Interviewer: The binder covers a surface made mostly of loops, with strands along one part and hydrophobic helix residues along another. The target is a cupin domain-containing protein from the Terrabacteria group, possibly a single domain of it, and the binder is a nanobody, numbered sequentially along its chain.

Target: MRGGAHGLRADLLRHRNPAETTRRRARSQFPSRKDGDCVQPSARSRQGADQILIPRIDTRLIKIGTAIESPQTGERLIFLSTADSSNGQLFQAELIVKPGPYVVRSHIHPSQEERFVVLEGVYGYQIGNRTGVAQPGEALVCPVGVSHSQWNGGQGILRILYEHRPALTSAEIFFETQFGLSRDGKLSRTGDIKLLQGAVLLQEVGDFIRPSSPPIYVQNALFPMLAAIGRMRGYRARYRKYAIRPA

Starting nanobody: QVQLVESGGGMVQPGGSLRLSCAASGFTISNFPMAWVRRAPGKGPEWVSTIMGPEGNTYYADSVKGRFTISRDNAKNTLYLQMNSLKPEDTALYYCARRGGFGFGLFDWANDYWGQGTQVTVSS

How do the two meet?

Designer: The binder's CDR1 and CDR2 loops lie over target P101, T131 and W151, while CDR3 reaches past target R105 toward I193, L195 and P211. Every structure and binding outcome here is a model's prediction, not a measurement. Each trial makes a swap in the parent sequence, the best design so far.

Interviewer: What does N31L do in CDR1?

Designer: N31 hydrogen-bonds to target T131. The swap improves predicted binding and enters the parent sequence. Leucine rests against T131, and as the binder shifts, its F32 meets target W151 and its G100 makes a backbone hydrogen bond with target S106. Nonpolar contact may suit this spot, though the gain could also come from the repositioning.

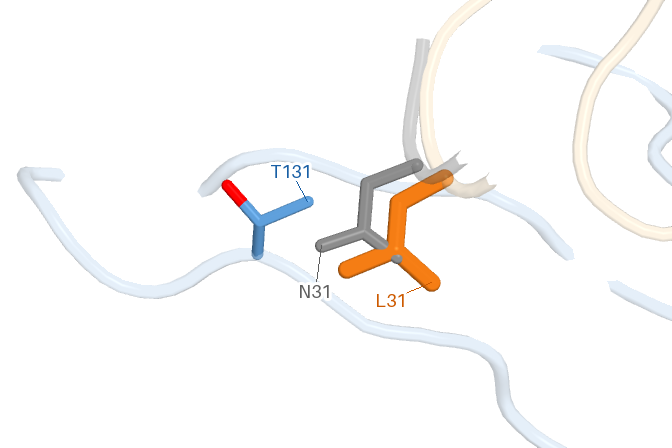
N31L beside target T131, with the old side chain gray, the new one orange and the target blue. Throughout, dashed lines are the polar contacts of just the one model drawn; the text goes by what most predictions agree on, which may be fewer bonds.

Interviewer: And W109G, in CDR3?

Designer: The tryptophan only grazes target T190. Its removal is predicted to be tolerated, but without a gain the parent sequence stays as it is. Glycine makes no lasting target contact, so the large ring probably contributes little to the interface.

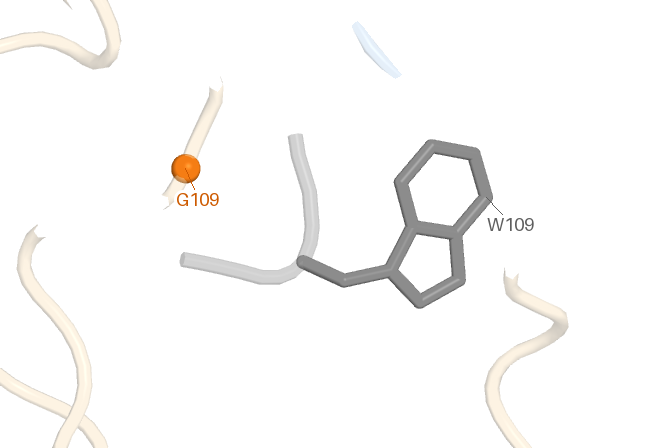
W109G, with the old binder overlaid on the new pose and no target residue near enough to draw.

Interviewer: What happens with G101V in the same loop?

Designer: G101 sits lightly against target R105 and S106. The variant is predicted to bind more weakly and is set aside. Valine only brushes S106, and neighboring binder G100 loses its backbone bond to that residue. A branched side chain may restrict a loop shape that glycine allows.

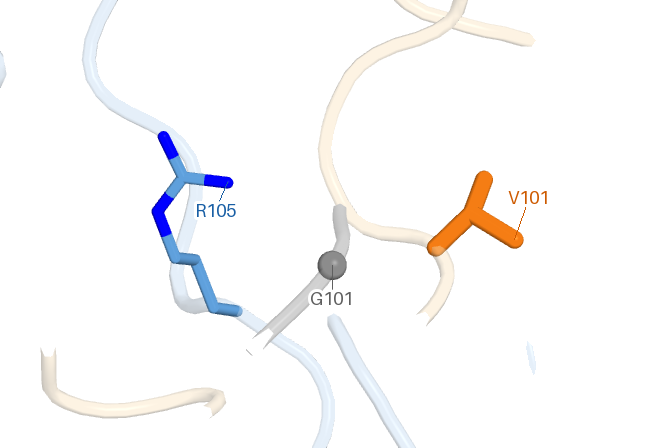
G101V with target R105.

Interviewer: How about G101Y?

Designer: This replaces the same glycine beside target R105 and S106. It is inferior by the score, so glycine stays. Tyrosine reaches target S213, but binder F102 leaves target P211 and binder F104 leaves target L195. Added bulk here seems to unsettle the neighbors, even when it finds a contact of its own.

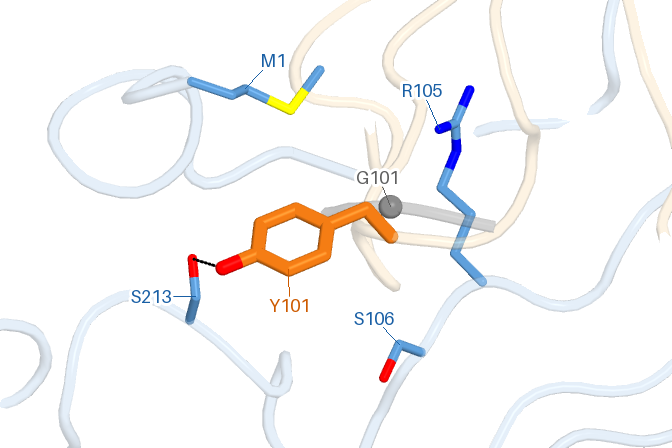
G101Y with target M1, R105, S106 and S213.

Interviewer: In CDR2, what comes of P54H?

Designer: The proline nestles against target V122, V133 and G153. Predicted binding is essentially unchanged, and the swap is not kept. Histidine still contacts both valines, while binder F32 and G53 let go of target W151 and binder Y59 picks up target P99. Those changes may roughly balance.

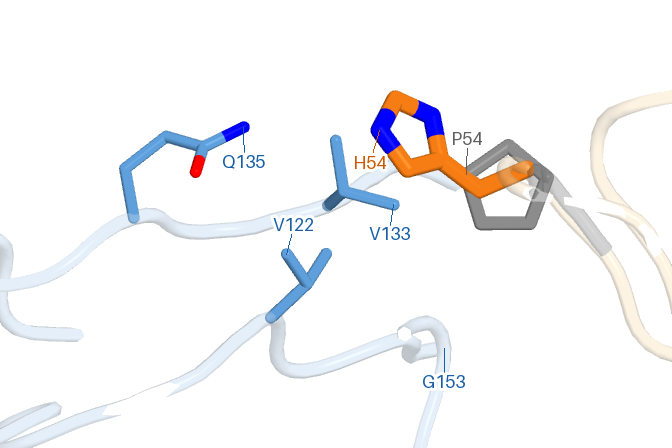
P54H with target V122, V133, Q135 and G153.

Interviewer: And the trial of F104L in CDR3?

Designer: F104 lies on a hydrophobic patch formed by target I193, L195, G198 and P211. Leucine is predicted to be tolerated, though the parent sequence keeps phenylalanine. The new side chain contacts target L202 and P211, suggesting that this region accepts aliphatic as well as aromatic groups.

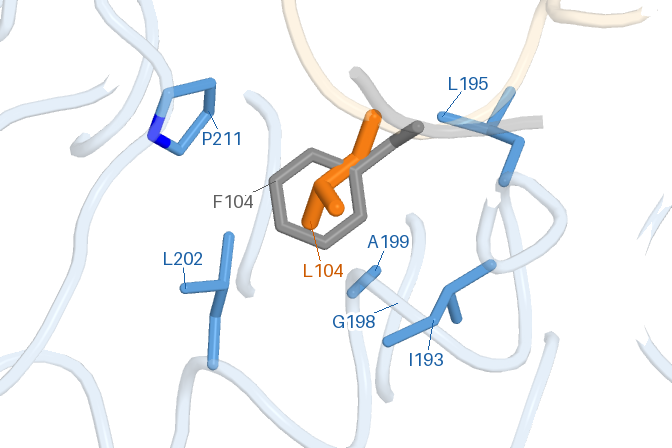
F104L with target I193, L195, G198, A199, L202 and P211.

Interviewer: What about A110G, further along CDR3?

Designer: Alanine has only a glancing contact with target R105. The swap leaves predicted binding about the same and is not carried forward. Glycine skims R105 too, so the methyl group appears to matter little.

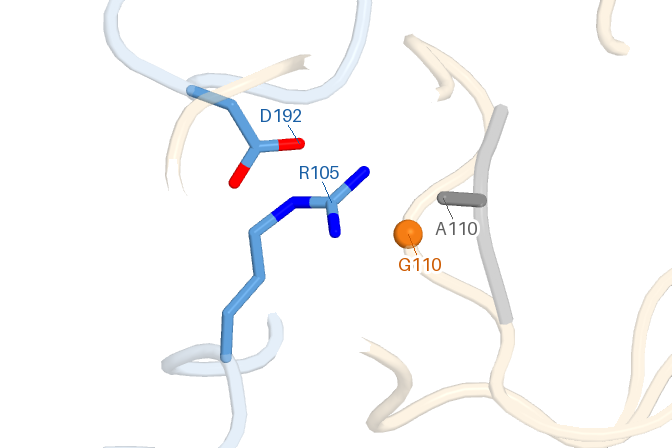
A110G with target R105 and D192.

Interviewer: How does Y59G fare in CDR2?

Designer: Y59 lies against target G100 and P101 and hydrogen-bonds to the backbone of that glycine. The swap is predicted to destabilize the complex severely and is dropped. The variant cannot be placed reliably on the target, so its contacts are unknown. The likely cost is losing a ring that covers proline together with a hydroxyl that can bond to backbone.

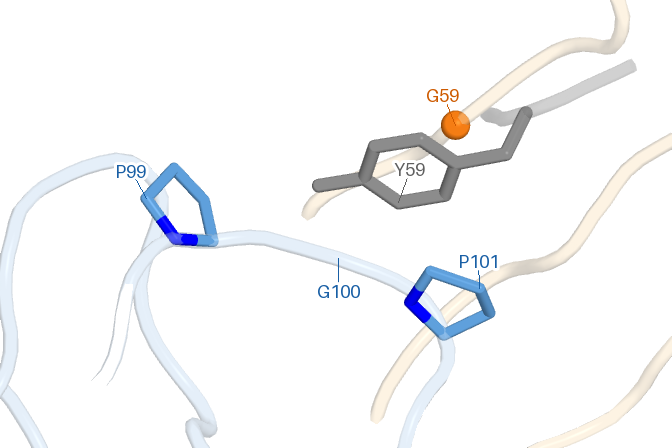
Y59G with target P99, G100 and P101.

Interviewer: F32Y adds a hydroxyl in CDR1. What follows?

Designer: F32 contacts target Q126, T131 and W151. The variant is about level by the score, and phenylalanine remains. Tyrosine touches and hydrogen-bonds to T131 but gives up Q126 and W151, so the new bond perhaps only makes up for lost packing.

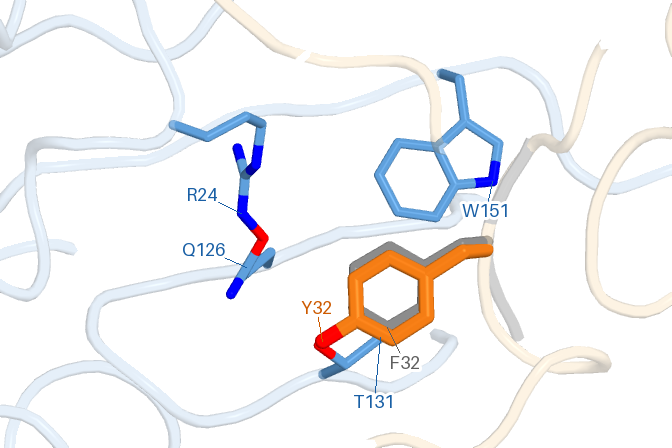
F32Y with target R24, Q126, T131 and W151.

Interviewer: What does F102S do in CDR3?

Designer: F102 leans on target P211. Serine is predicted to be advantageous and joins L31 in the parent sequence. It tucks against target S212 and S213, hydrogen-bonding to the backbone of both and to the S213 side chain. A small hydroxyl-bearing residue probably matches this polar loop better than a phenyl ring does.

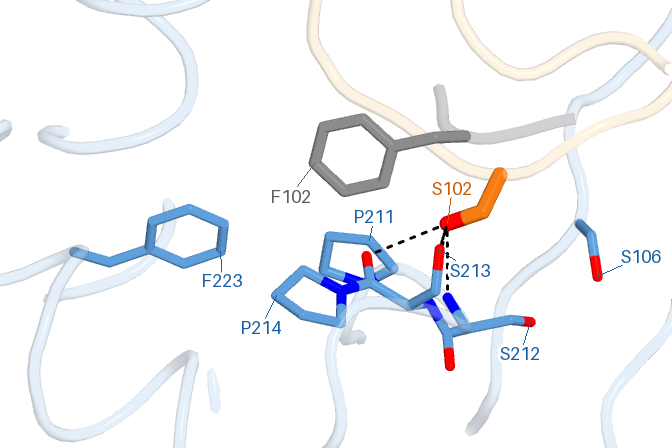
F102S with target S106, P211, S212, S213, P214 and F223.

Interviewer: With that serine next door, what about G101P?

Designer: The backbone of G101 now hydrogen-bonds with target R105 and S106. Proline greatly reduces predicted binding and is rejected. It keeps only a faint contact with S106, and binder S102 loses its bonds to the backbone of target S212 and S213. Proline is rigid and lacks an amide hydrogen, but since valine and tyrosine also fall short, the common need is probably glycine's small size or flexibility.

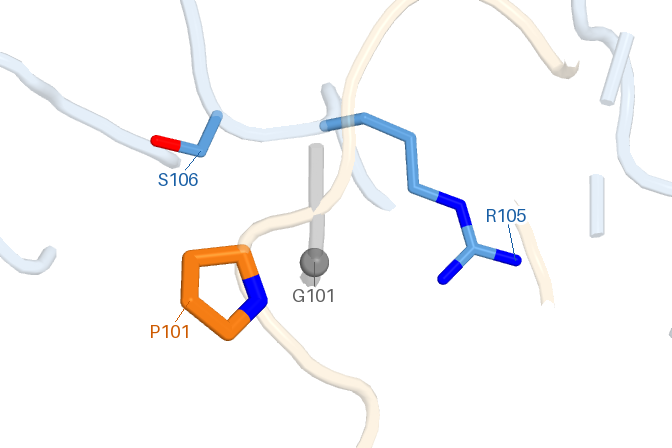
G101P with target R105 and S106.

Interviewer: And D112Y, near the end of CDR3?

Designer: D112 forms a salt bridge with target R105. The variant is far inferior by the score, so aspartate is retained. Tyrosine finds no stable partner, and other CDR3 contacts disappear, including the bond from binder G101 to R105. The negative charge may help hold that arginine where the loop can engage it.

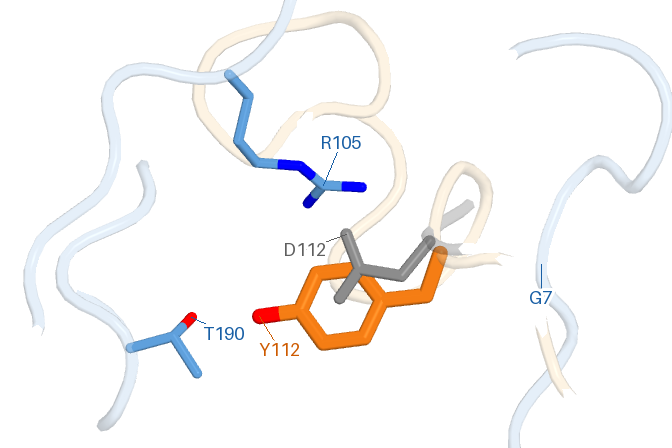
D112Y with target G7, R105 and T190.

Interviewer: At the start of CDR3, what is the effect of R98H?

Designer: R98 just reaches target Q126. The swap is predicted to be damaging and is left out. Histidine touches Q126 just as lightly, so direct contacts do not explain the result. Binder G100 and S102 lose bonds to the target backbone, which hints that arginine supports the loop's shape.

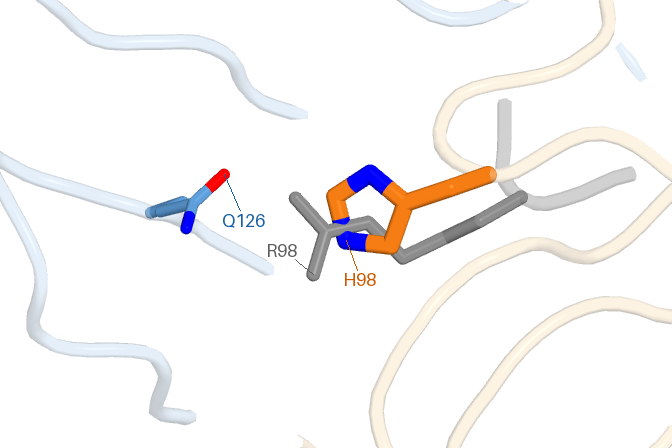
R98H with target Q126.

Interviewer: How does G103T turn out, in the middle of that loop?

Designer: G103 is in marginal contact with target R105 and P211. With threonine the nanobody is predicted to bind more weakly, and the parent sequence stands. Threonine grazes only R105, and binder E55 loses its packing against target G153. These small changes explain little, though a branched residue may constrain the loop.

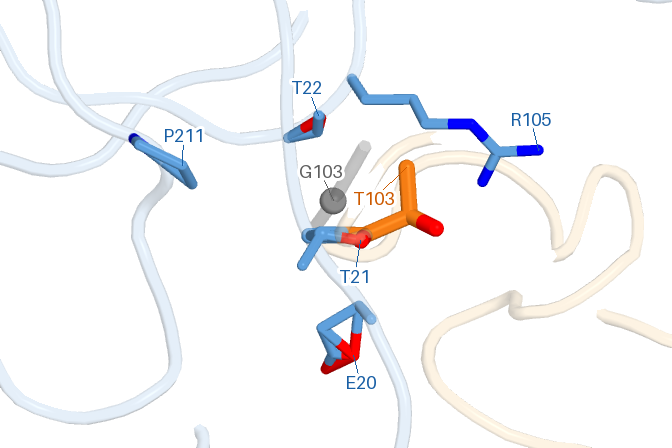
G103T with target E20, T21, T22, R105 and P211.

Interviewer: What about N111Y, also in CDR3?

Designer: N111 brushes target R105. The swap is predicted to stabilize the complex and is carried forward. Tyrosine itself has no persistent target contact, but the binder settles differently. The backbones of its F104 and L106 now bond to R105, while its R99 no longer crowds that like charge and bonds to the backbone of target V103. Although binder G100 loses its bond with target S106, this rearrangement plausibly gives an indirect benefit.

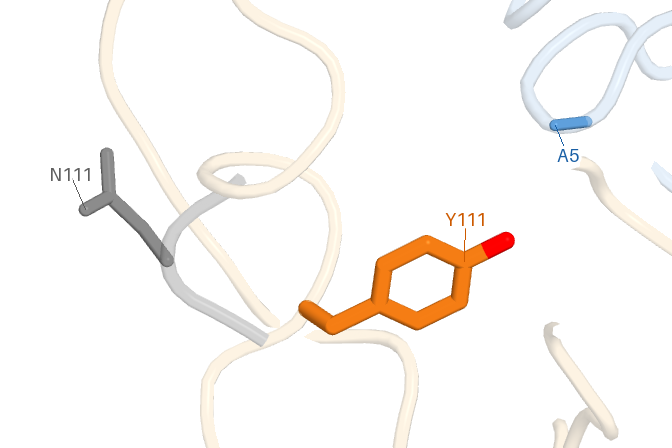
N111Y with target A5, the old binder overlaid on the new pose.

Interviewer: Which design is best overall?

Designer: The one carrying N31L, F102S and N111Y. It is predicted to bind far more tightly than the starting nanobody, and its interface is modelled with confidence.

Final nanobody: QVQLVESGGGMVQPGGSLRLSCAASGFTISLFPMAWVRRAPGKGPEWVSTIMGPEGNTYYADSVKGRFTISRDNAKNTLYLQMNSLKPEDTALYYCARRGGSGFGLFDWAYDYWGQGTQVTVSS

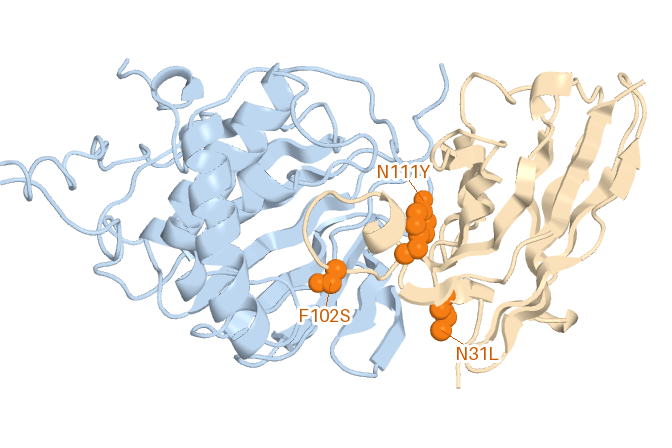
The whole final complex, with the target pale blue, the binder pale orange and side chains that differ from the start as orange spheres.

Interviewer: So what does this target want from a binder?

Designer: In CDR1 and CDR2, the predictions favor leucine at 31 and an aromatic residue at 32 against target T131, and especially tyrosine at 59 over target G100 and P101. Binder P33 and M52 cover target W151, and binder E55 and N57 bond to the target backbone, though no trial tests those positions.

In CDR3, they favor a small polar residue at 102 for target S212 and S213, and a hydrophobic one at 104 near target P211. The loop's backbone gathers around target R105, apparently helped by tyrosine at 111. Arginine at 98 and aspartate at 112 are worth keeping, although the aspartate's salt bridge is not among the final contacts.

The predictions argue against stripping the side chain from binder Y59, trading the charge of D112 for a ring, or replacing the glycines at 101 and 103 with bulkier or stiffer residues.